User: The target is a CNP1-like family protein from Chitinibacter.

Target sequence: MRSVCTLAIIFSISALSWAGPNSPNGANRDPRTGGKADFWDWFSDQPPEIPAEDNALIQPPKLNELKKWQEFSFPERNKSSKYYLALDSVTPGADEVVRYVVAVVPGSGASKSVIYEGMHCNSGQYRAYAWGKPDQTWTVGKTVNWKQITRGFNQWQYALTDRFCFFLESYNPDLIKRRFDFPVPERTLETLD

Starting minibinder: MSLFDRLSPEMQERYMRTTERMEERFRERYGDEGFEEKWPEPRQQFYREFFKKALRLGELRLQ

Backbone model:
Amino acid sequence: MRSVCTLAIIFSISALSWAGPNSPNGANRDPRTGGKADFWDWFSDQPPEIPAEDNALIQPPKLNELKKWQEFSFPERNKSSKYYLALDSVTPGADEVVRYVVAVVPGSGASKSVIYEGMHCNSGQYRAYAWGKPDQTWTVGKTVNWKQITRGFNQWQYALTDRFCFFLESYNPDLIKRRFDFPVPERTLETLD
Amino acid sequence: MSLFDRLSPEMQERYMRTTERMEERFRERYGDEGFEEKWPEPRQQFYREFFKKALRLGELRLQ
Repeated sequence: MRSVCTLAIIFSISALSWAGPNSPNGANRDPRTGGKADFWDWFSDQPPEIPAEDNALIQPPKLNELKKWQEFSFPERNKSSKYYLALDSVTPGADEVVRYVVAVVPGSGASKSVIYEGMHCNSGQYRAYAWGKPDQTWTVGKTVNWKQITRGFNQWQYALTDRFCFFLESYNPDLIKRRFDFPVPERTLETLD
Repeated sequence: MSLFDRLSPEMQERYMRTTERMEERFRERYGDEGFEEKWPEPRQQFYREFFKKALRLGELRLQ
């Protein structure tokens, strides 16, 4: 009499656990609501080392050539400021670093902050490369280290992870642009208000 | 059809690469024995969040 041997490499409890009335870590596990629930929290104390960057990859764009500034919003923002991403600056590099320009425009009419940054999705870190000046040239940073992306007041980098990163990887350019697929009027840095 | 089968080939590769990177980090941190204890919870969270994000972004085929 032959018995059928069932190979049981089961399980995936995980495949069924979310379908139940109470998933593990349940209703609080939302990318927008839980810092403790954020995927990066599992790795924050031992991020992988980031290789030294090729100088050609970190050259800032010309500020006067950026014409696709899109406003974005996030819960932790300074409510009196407006935050803009230059869509035509967004460059997913071959080194898995997404580089981009952000402008922060105070409601007071004070000087805009313009920052050229890189985001490394695999490690959940970012750094600044350069800061914009009023004449639309750059002050280039010399000793800015990689910093961990955290959710907090005025941390626009955290908000941008949802658009630039699919977990440990960057999106390709076309996917990143589709995340901002509403029509954006052409406007220059000087016109941001 | 599984949720994995509803991903494009590119997204299937991203899922597998990310899973492998996470497993490597957990084995490095906890060793092989500790990995078996520690990995199930983050794996469940990753699975849920990956497919939730894929659905939100239109990366899952309806059928």

Model: Every structure and binding outcome discussed here is a computational prediction rather than a measurement.

User: Binder Glu49 rests against target Phe167, and binder Arg56 forms a salt bridge with target Asp162. Does E49S/R56A strengthen binding?

Model: No, predicted binding stays about the same, so the starting design remains the incumbent. Ser49 still touches Phe167. Ala56 gives up the salt bridge but also removes a positive charge near target Arg179, and those effects may cancel.

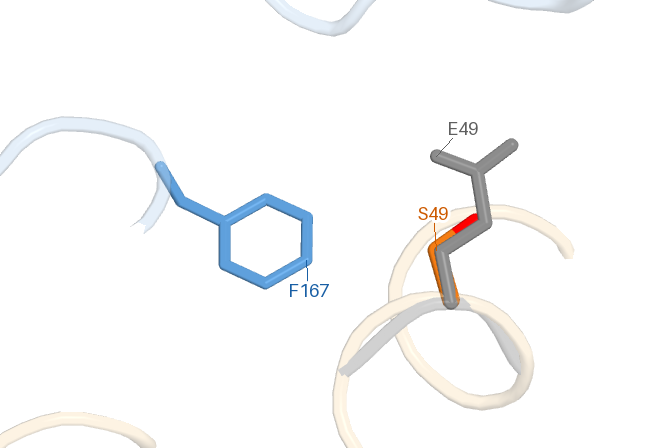
E49S is shown beside target Phe167, with the old side chain gray, the new one orange and the target blue. Only one of the repeated predictions is pictured each time, with dashes for its possible hydrogen bonds; some don't hold up in repeat predictions, and the text doesn't count them.

User: Binder Glu10 hydrogen-bonds to target Asn172, while binder Gln45 touches and hydrogen-bonds to target Trp42. Does E10M/Q45L undermine what the incumbent does well?

Model: Yes, it undermines predicted binding. Met10 meets target Leu175, and Leu45 lies against target Thr33 and Trp42. These contacts probably fail to repay the lost hydrogen bonds.

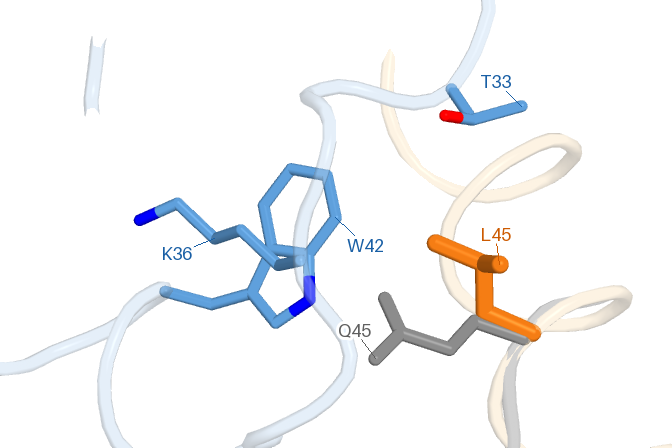
Q45L is shown with target Thr33, Lys36 and Trp42.

User: Binder Lys53 pairs with target Asp162, hydrogen-bonds to the target backbone at Asp162 and Cys165, and lies across target Phe166 and Phe167. I'm deciding whether to order K53N. Does it bind better or worse?

Model: Worse; predicted binding drops. Asn53 keeps only the Phe166 contact. Short and neutral, it seems unable to span the rings and reach the polar groups beyond them.

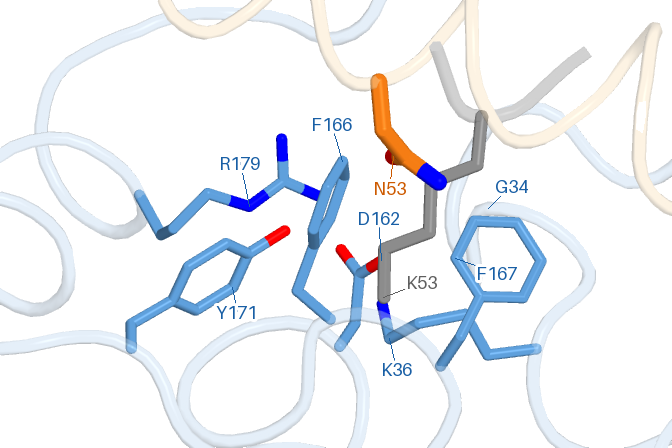
K53N is shown with target Asp162, Phe166 and Phe167.

User: Binder Arg17 makes a salt bridge with target Glu169. Does R17W strengthen the binder's hold?

Model: No, the modelled hold gets weaker. Trp17 only grazes target Leu168 and Glu169, and as the binder shifts, its Glu10 and Arg21 lose polar contacts. The ring apparently offers little in exchange for the charge pair.

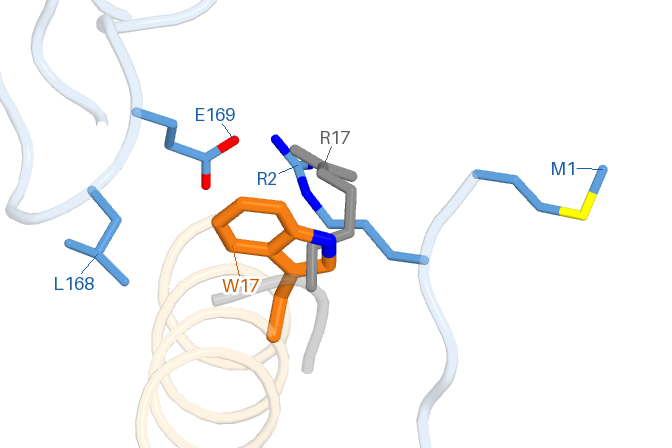
R17W is shown with target Leu168 and Glu169.

User: Binder Arg29 pairs with target Asp45, and binder Gln45 hydrogen-bonds to target Trp42. Does R29V/Q45R strengthen binding?

Model: No, computed binding gets weaker. Val29 touches target Gln46 and the binder's Arg45 stays against Trp42, but the salt bridge and hydrogen bond disappear. Either loss could be responsible.

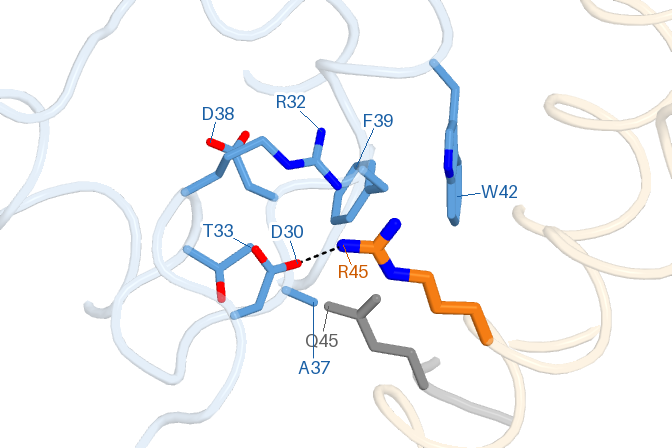
Q45R is shown with target Arg32, Thr33, Phe39 and Trp42.

User: Binder Arg21 bonds to the target's Glu96 side chain and Leu168 backbone, while binder Phe50 sits against target Phe166 and Phe167. Does R21W/F50S undermine the incumbent?

Model: Yes, it is predicted to bind far worse. The variant cannot be placed reliably on the target, so its contacts are unknown. Replacing an aromatic ring with a small polar serine is a plausible cause, though Trp21 may contribute.

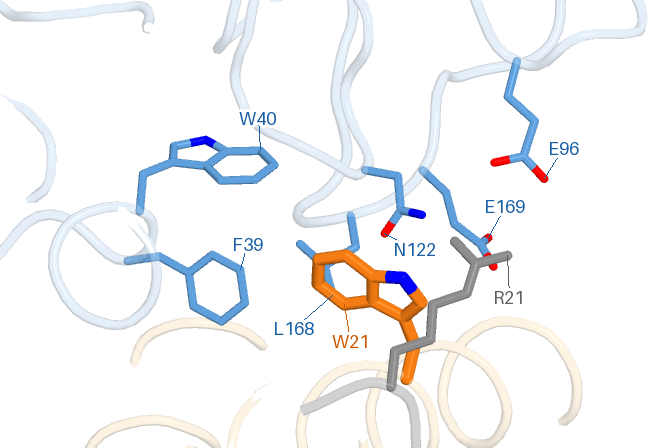
R21W is laid onto the earlier design's pose near target Glu96, Asn122 and Leu168.

User: Binder Thr18 touches target Leu168, and binder Arg29 pairs with target Asp45. If I order T18Q/R29K, should I expect better or worse binding?

Model: Better; predicted binding improves, and this variant becomes the incumbent. Gln18 still touches Leu168 and adds hydrogen bonds to target Glu169 and the target backbone at Phe166 and Leu168. Lys29 preserves the salt bridge. Glutamine's longer polar reach may explain the gain, but neither mutation is tested alone.

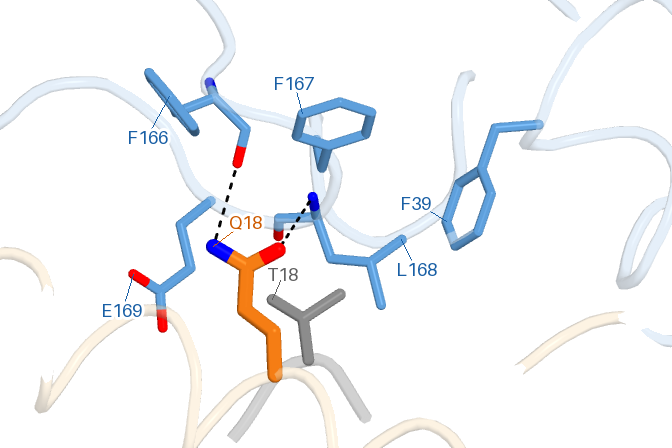
T18Q is shown with target Phe166, Leu168 and Glu169.

User: Binder Met22 nestles among target Phe39, Phe43 and Leu168. Does M22L strengthen the hold?

Model: Yes, it strengthens predicted binding and is carried forward. Leu22 touches the same residues, so its partners alone do not explain the gain. Branched, less flexible leucine may fit this hydrophobic patch better, and the accompanying shift brings binder Arg21 against Leu168.

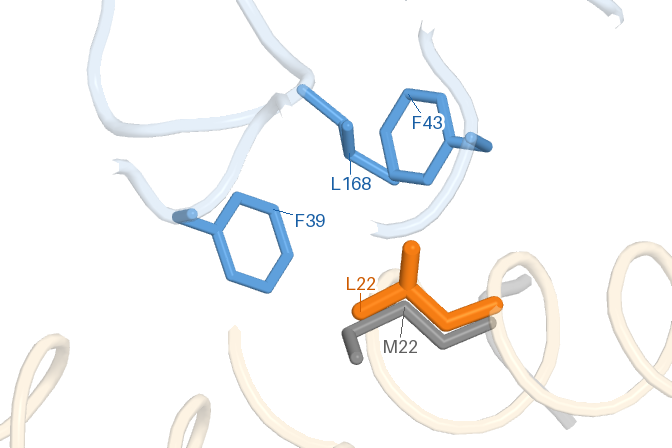
M22L is shown with target Phe39, Phe43 and Leu168.

User: Binder Glu49 contacts target Phe167, and binder Phe50 contacts both that ring and target Phe166. Does E49W/F50Y undermine what the incumbent does well?

Model: Yes, modelled binding suffers. Trp49 spreads over target Asp38, Phe39, Trp42 and Phe167, while Tyr50 keeps both aromatic partners. The broader contact leaves the drop unexplained. Tryptophan's bulk or tyrosine's hydroxyl may fit poorly, and binder Gln45 does lose touch with target Gly35.

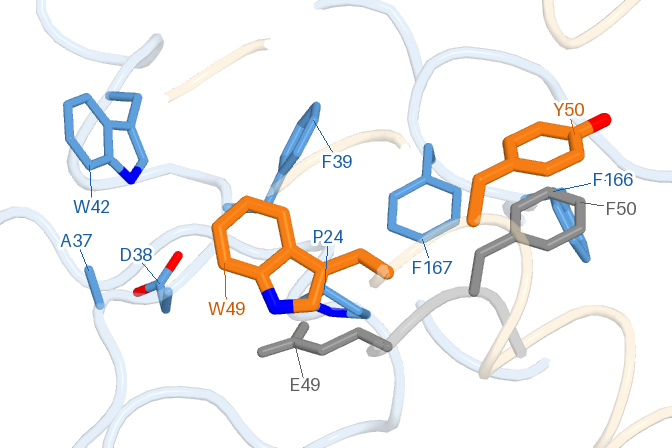
E49W/F50Y is shown with target Phe39, Trp42, Phe166 and Phe167.

User: Binder Ala54 just brushes target Phe166, while binder Leu57 leans on target Phe166, Tyr171 and Arg179. I'm considering ordering A54R/L57R. Is it better or worse?

Model: Far worse; predicted binding drops sharply. Arg54 lies against Phe166. Arg57 gains a salt bridge to target Asp162 but leaves both rings and sits beside the positive Arg179. Lost hydrophobic contact and charge repulsion probably outweigh the new pairing.

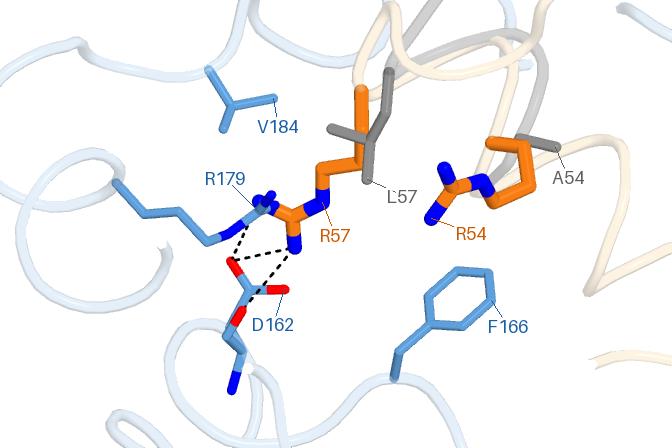
A54R/L57R is shown with target Asp162, Phe166 and Arg179.

User: Binder Pro42 touches target Trp42, and binder Phe50 meets target Phe166 and Phe167. Does P42V/F50L strengthen the hold?

Model: No, the computed hold gets much weaker. Both new residues keep those partners, but the binder shifts and its Gln18 loses the hydrogen bond to the Phe166 backbone. Leucine may be a poor substitute for a flat ring here, or removing proline may alter the second helix.

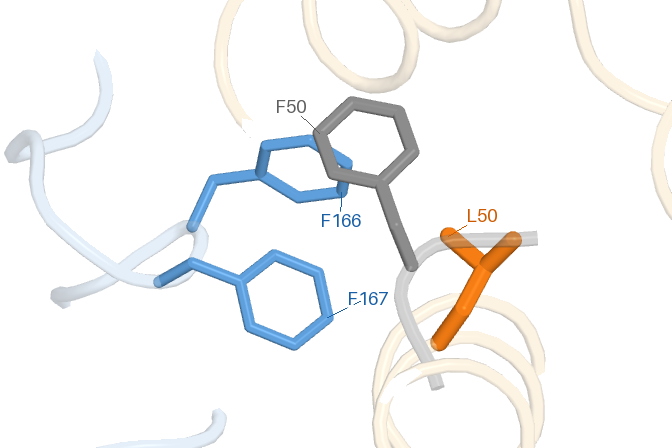
F50L is shown with target Phe166 and Phe167.

User: Binder Arg21 now pairs with target Glu96 and Glu169, hydrogen-bonds to target Asn122 and touches target Leu168. Binder Glu49 rests on target Phe167. Does R21I/E49M strengthen binding?

Model: Yes, predicted binding strengthens, making this the incumbent. Ile21 keeps only Leu168, while Met49 reaches target Phe39, Trp42 and Phe167. Binder Leu22 also gains contact with Trp42. A flexible nonpolar chain plausibly suits these rings better than glutamate, although the two mutations cannot be credited separately.

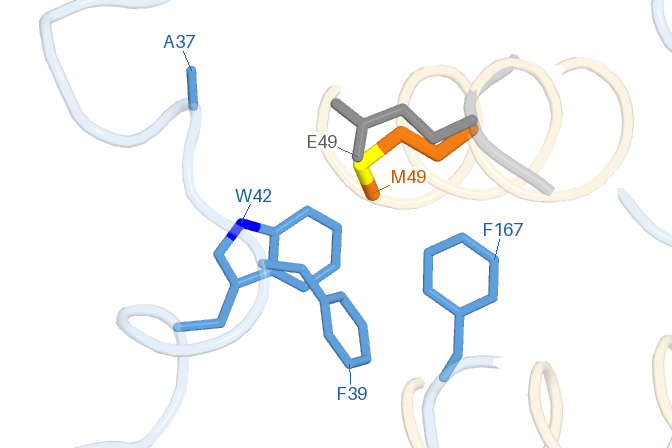
E49M is shown with target Phe39, Trp42 and Phe167.

User: Binder Arg43 has no consistent target partner, while binder Lys53 still pairs with target Asp162 and bonds to the nearby backbone. Does R43E/K53E undermine the incumbent?

Model: Yes, it undermines predicted binding. Glu43 touches target Thr6. Glu53 stays against the target's Phe166 and Phe167 and finds polar partners in its Lys36 and Tyr171. However, it loses the backbone bonds and puts negative charge near Asp162, which likely costs more.

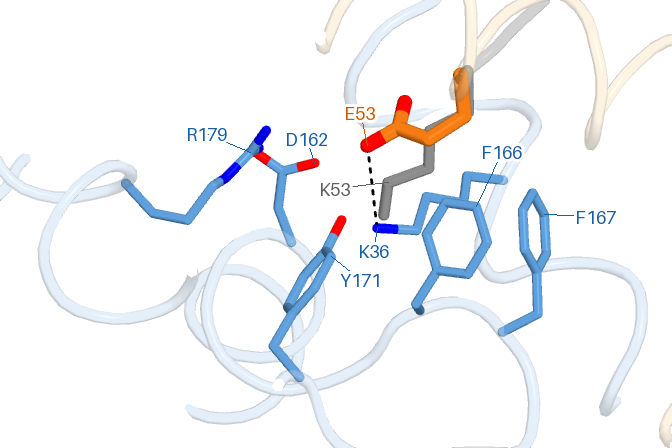
K53E is shown with target Lys36, Asp162 and Tyr171.

User: In the binder's loops, Phe4 makes no lasting target contact, and Glu59 now only skims target Phe166 and Leu175. Before I order F4E/E59R, does it bind better or worse?

Model: Worse; expected binding drops. Glu4 has no stable partner either, and Arg59 merely grazes Leu175. The binder shifts, but these contacts offer no clear explanation.

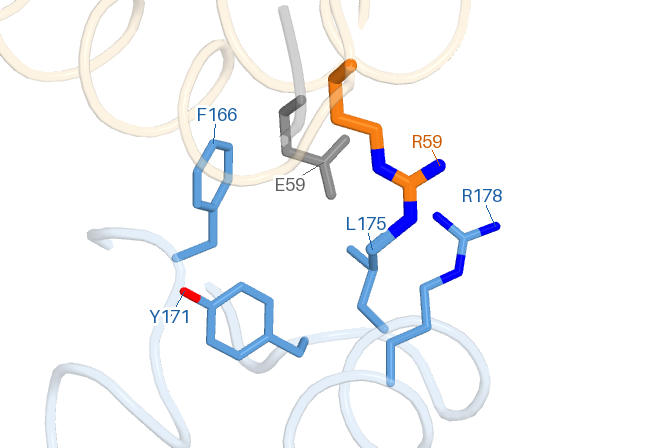
E59R is shown with target Phe166, Leu175 and Arg178.

User: Binder Pro42 still sits on target Trp42, and binder Phe50 on target Phe166 and Phe167. Does P42Y/F50K strengthen the hold?

Model: No, predicted binding gets far weaker. Tyr42 contacts target Phe39 and Trp42, but Lys50 hardly reaches Phe39 and Phe167, and binder Leu22, Met49 and Leu57 lose aromatic contacts. A charge in place of the ring probably disrupts the hydrophobic interface, though Tyr42 may share the blame.

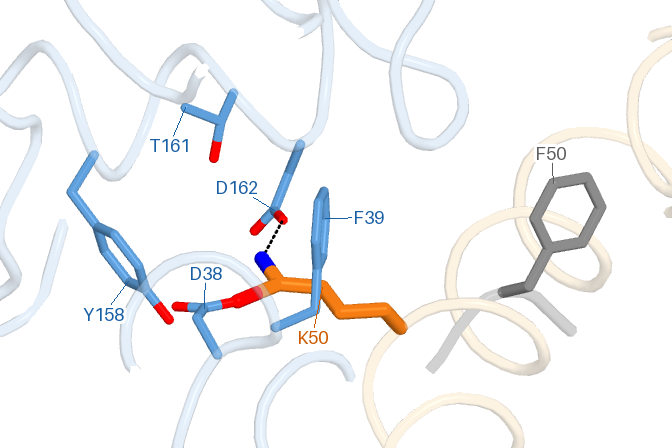
F50K is shown with target Phe39, Thr161 and Asp162.

User: Which design is best overall?

Model: The one carrying T18Q/R21I/M22L/R29K/E49M, which has a confidently modelled interface and is predicted to bind far better than the start.

Final sequence: MSLFDRLSPEMQERYMRQTEILEERFREKYGDEGFEEKWPEPRQQFYRMFFKKALRLGELRLQ

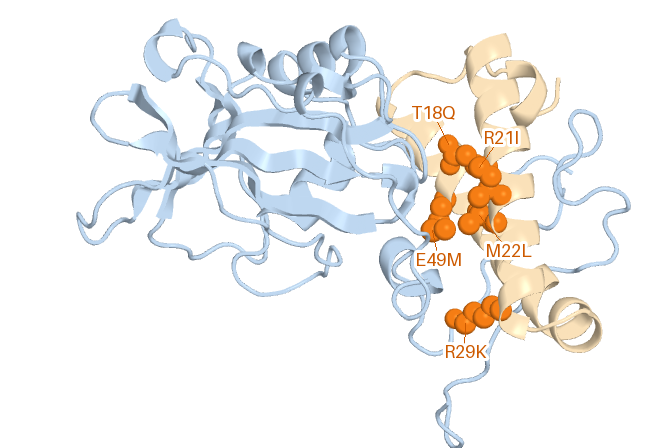
The final complex is shown with the target pale blue, the binder pale orange and the mutated side chains as orange spheres.

User: What does this target want from a binder?

Model: The predictions favor nonpolar side chains covering target Phe39, Trp42, Phe43, Phe166, Phe167 and Leu168. On the binder, that means leucine at 22 and 57, phenylalanine at 26, 46 and 50, and Met49 together with Ile21. Every variant replacing Phe50 fares worse, although each also carries a second mutation.

Around that patch, they favor polar binder residues with suitable reach and charge: Gln18 for the target backbone, Arg17 for target Glu169, a positive residue at 29 for target Asp45, and Lys53 for target Asp162.

They argue against putting charge at binder positions 50 or 57, shortening or reversing the charge of Lys53, and adding bulk simply to touch more of the target.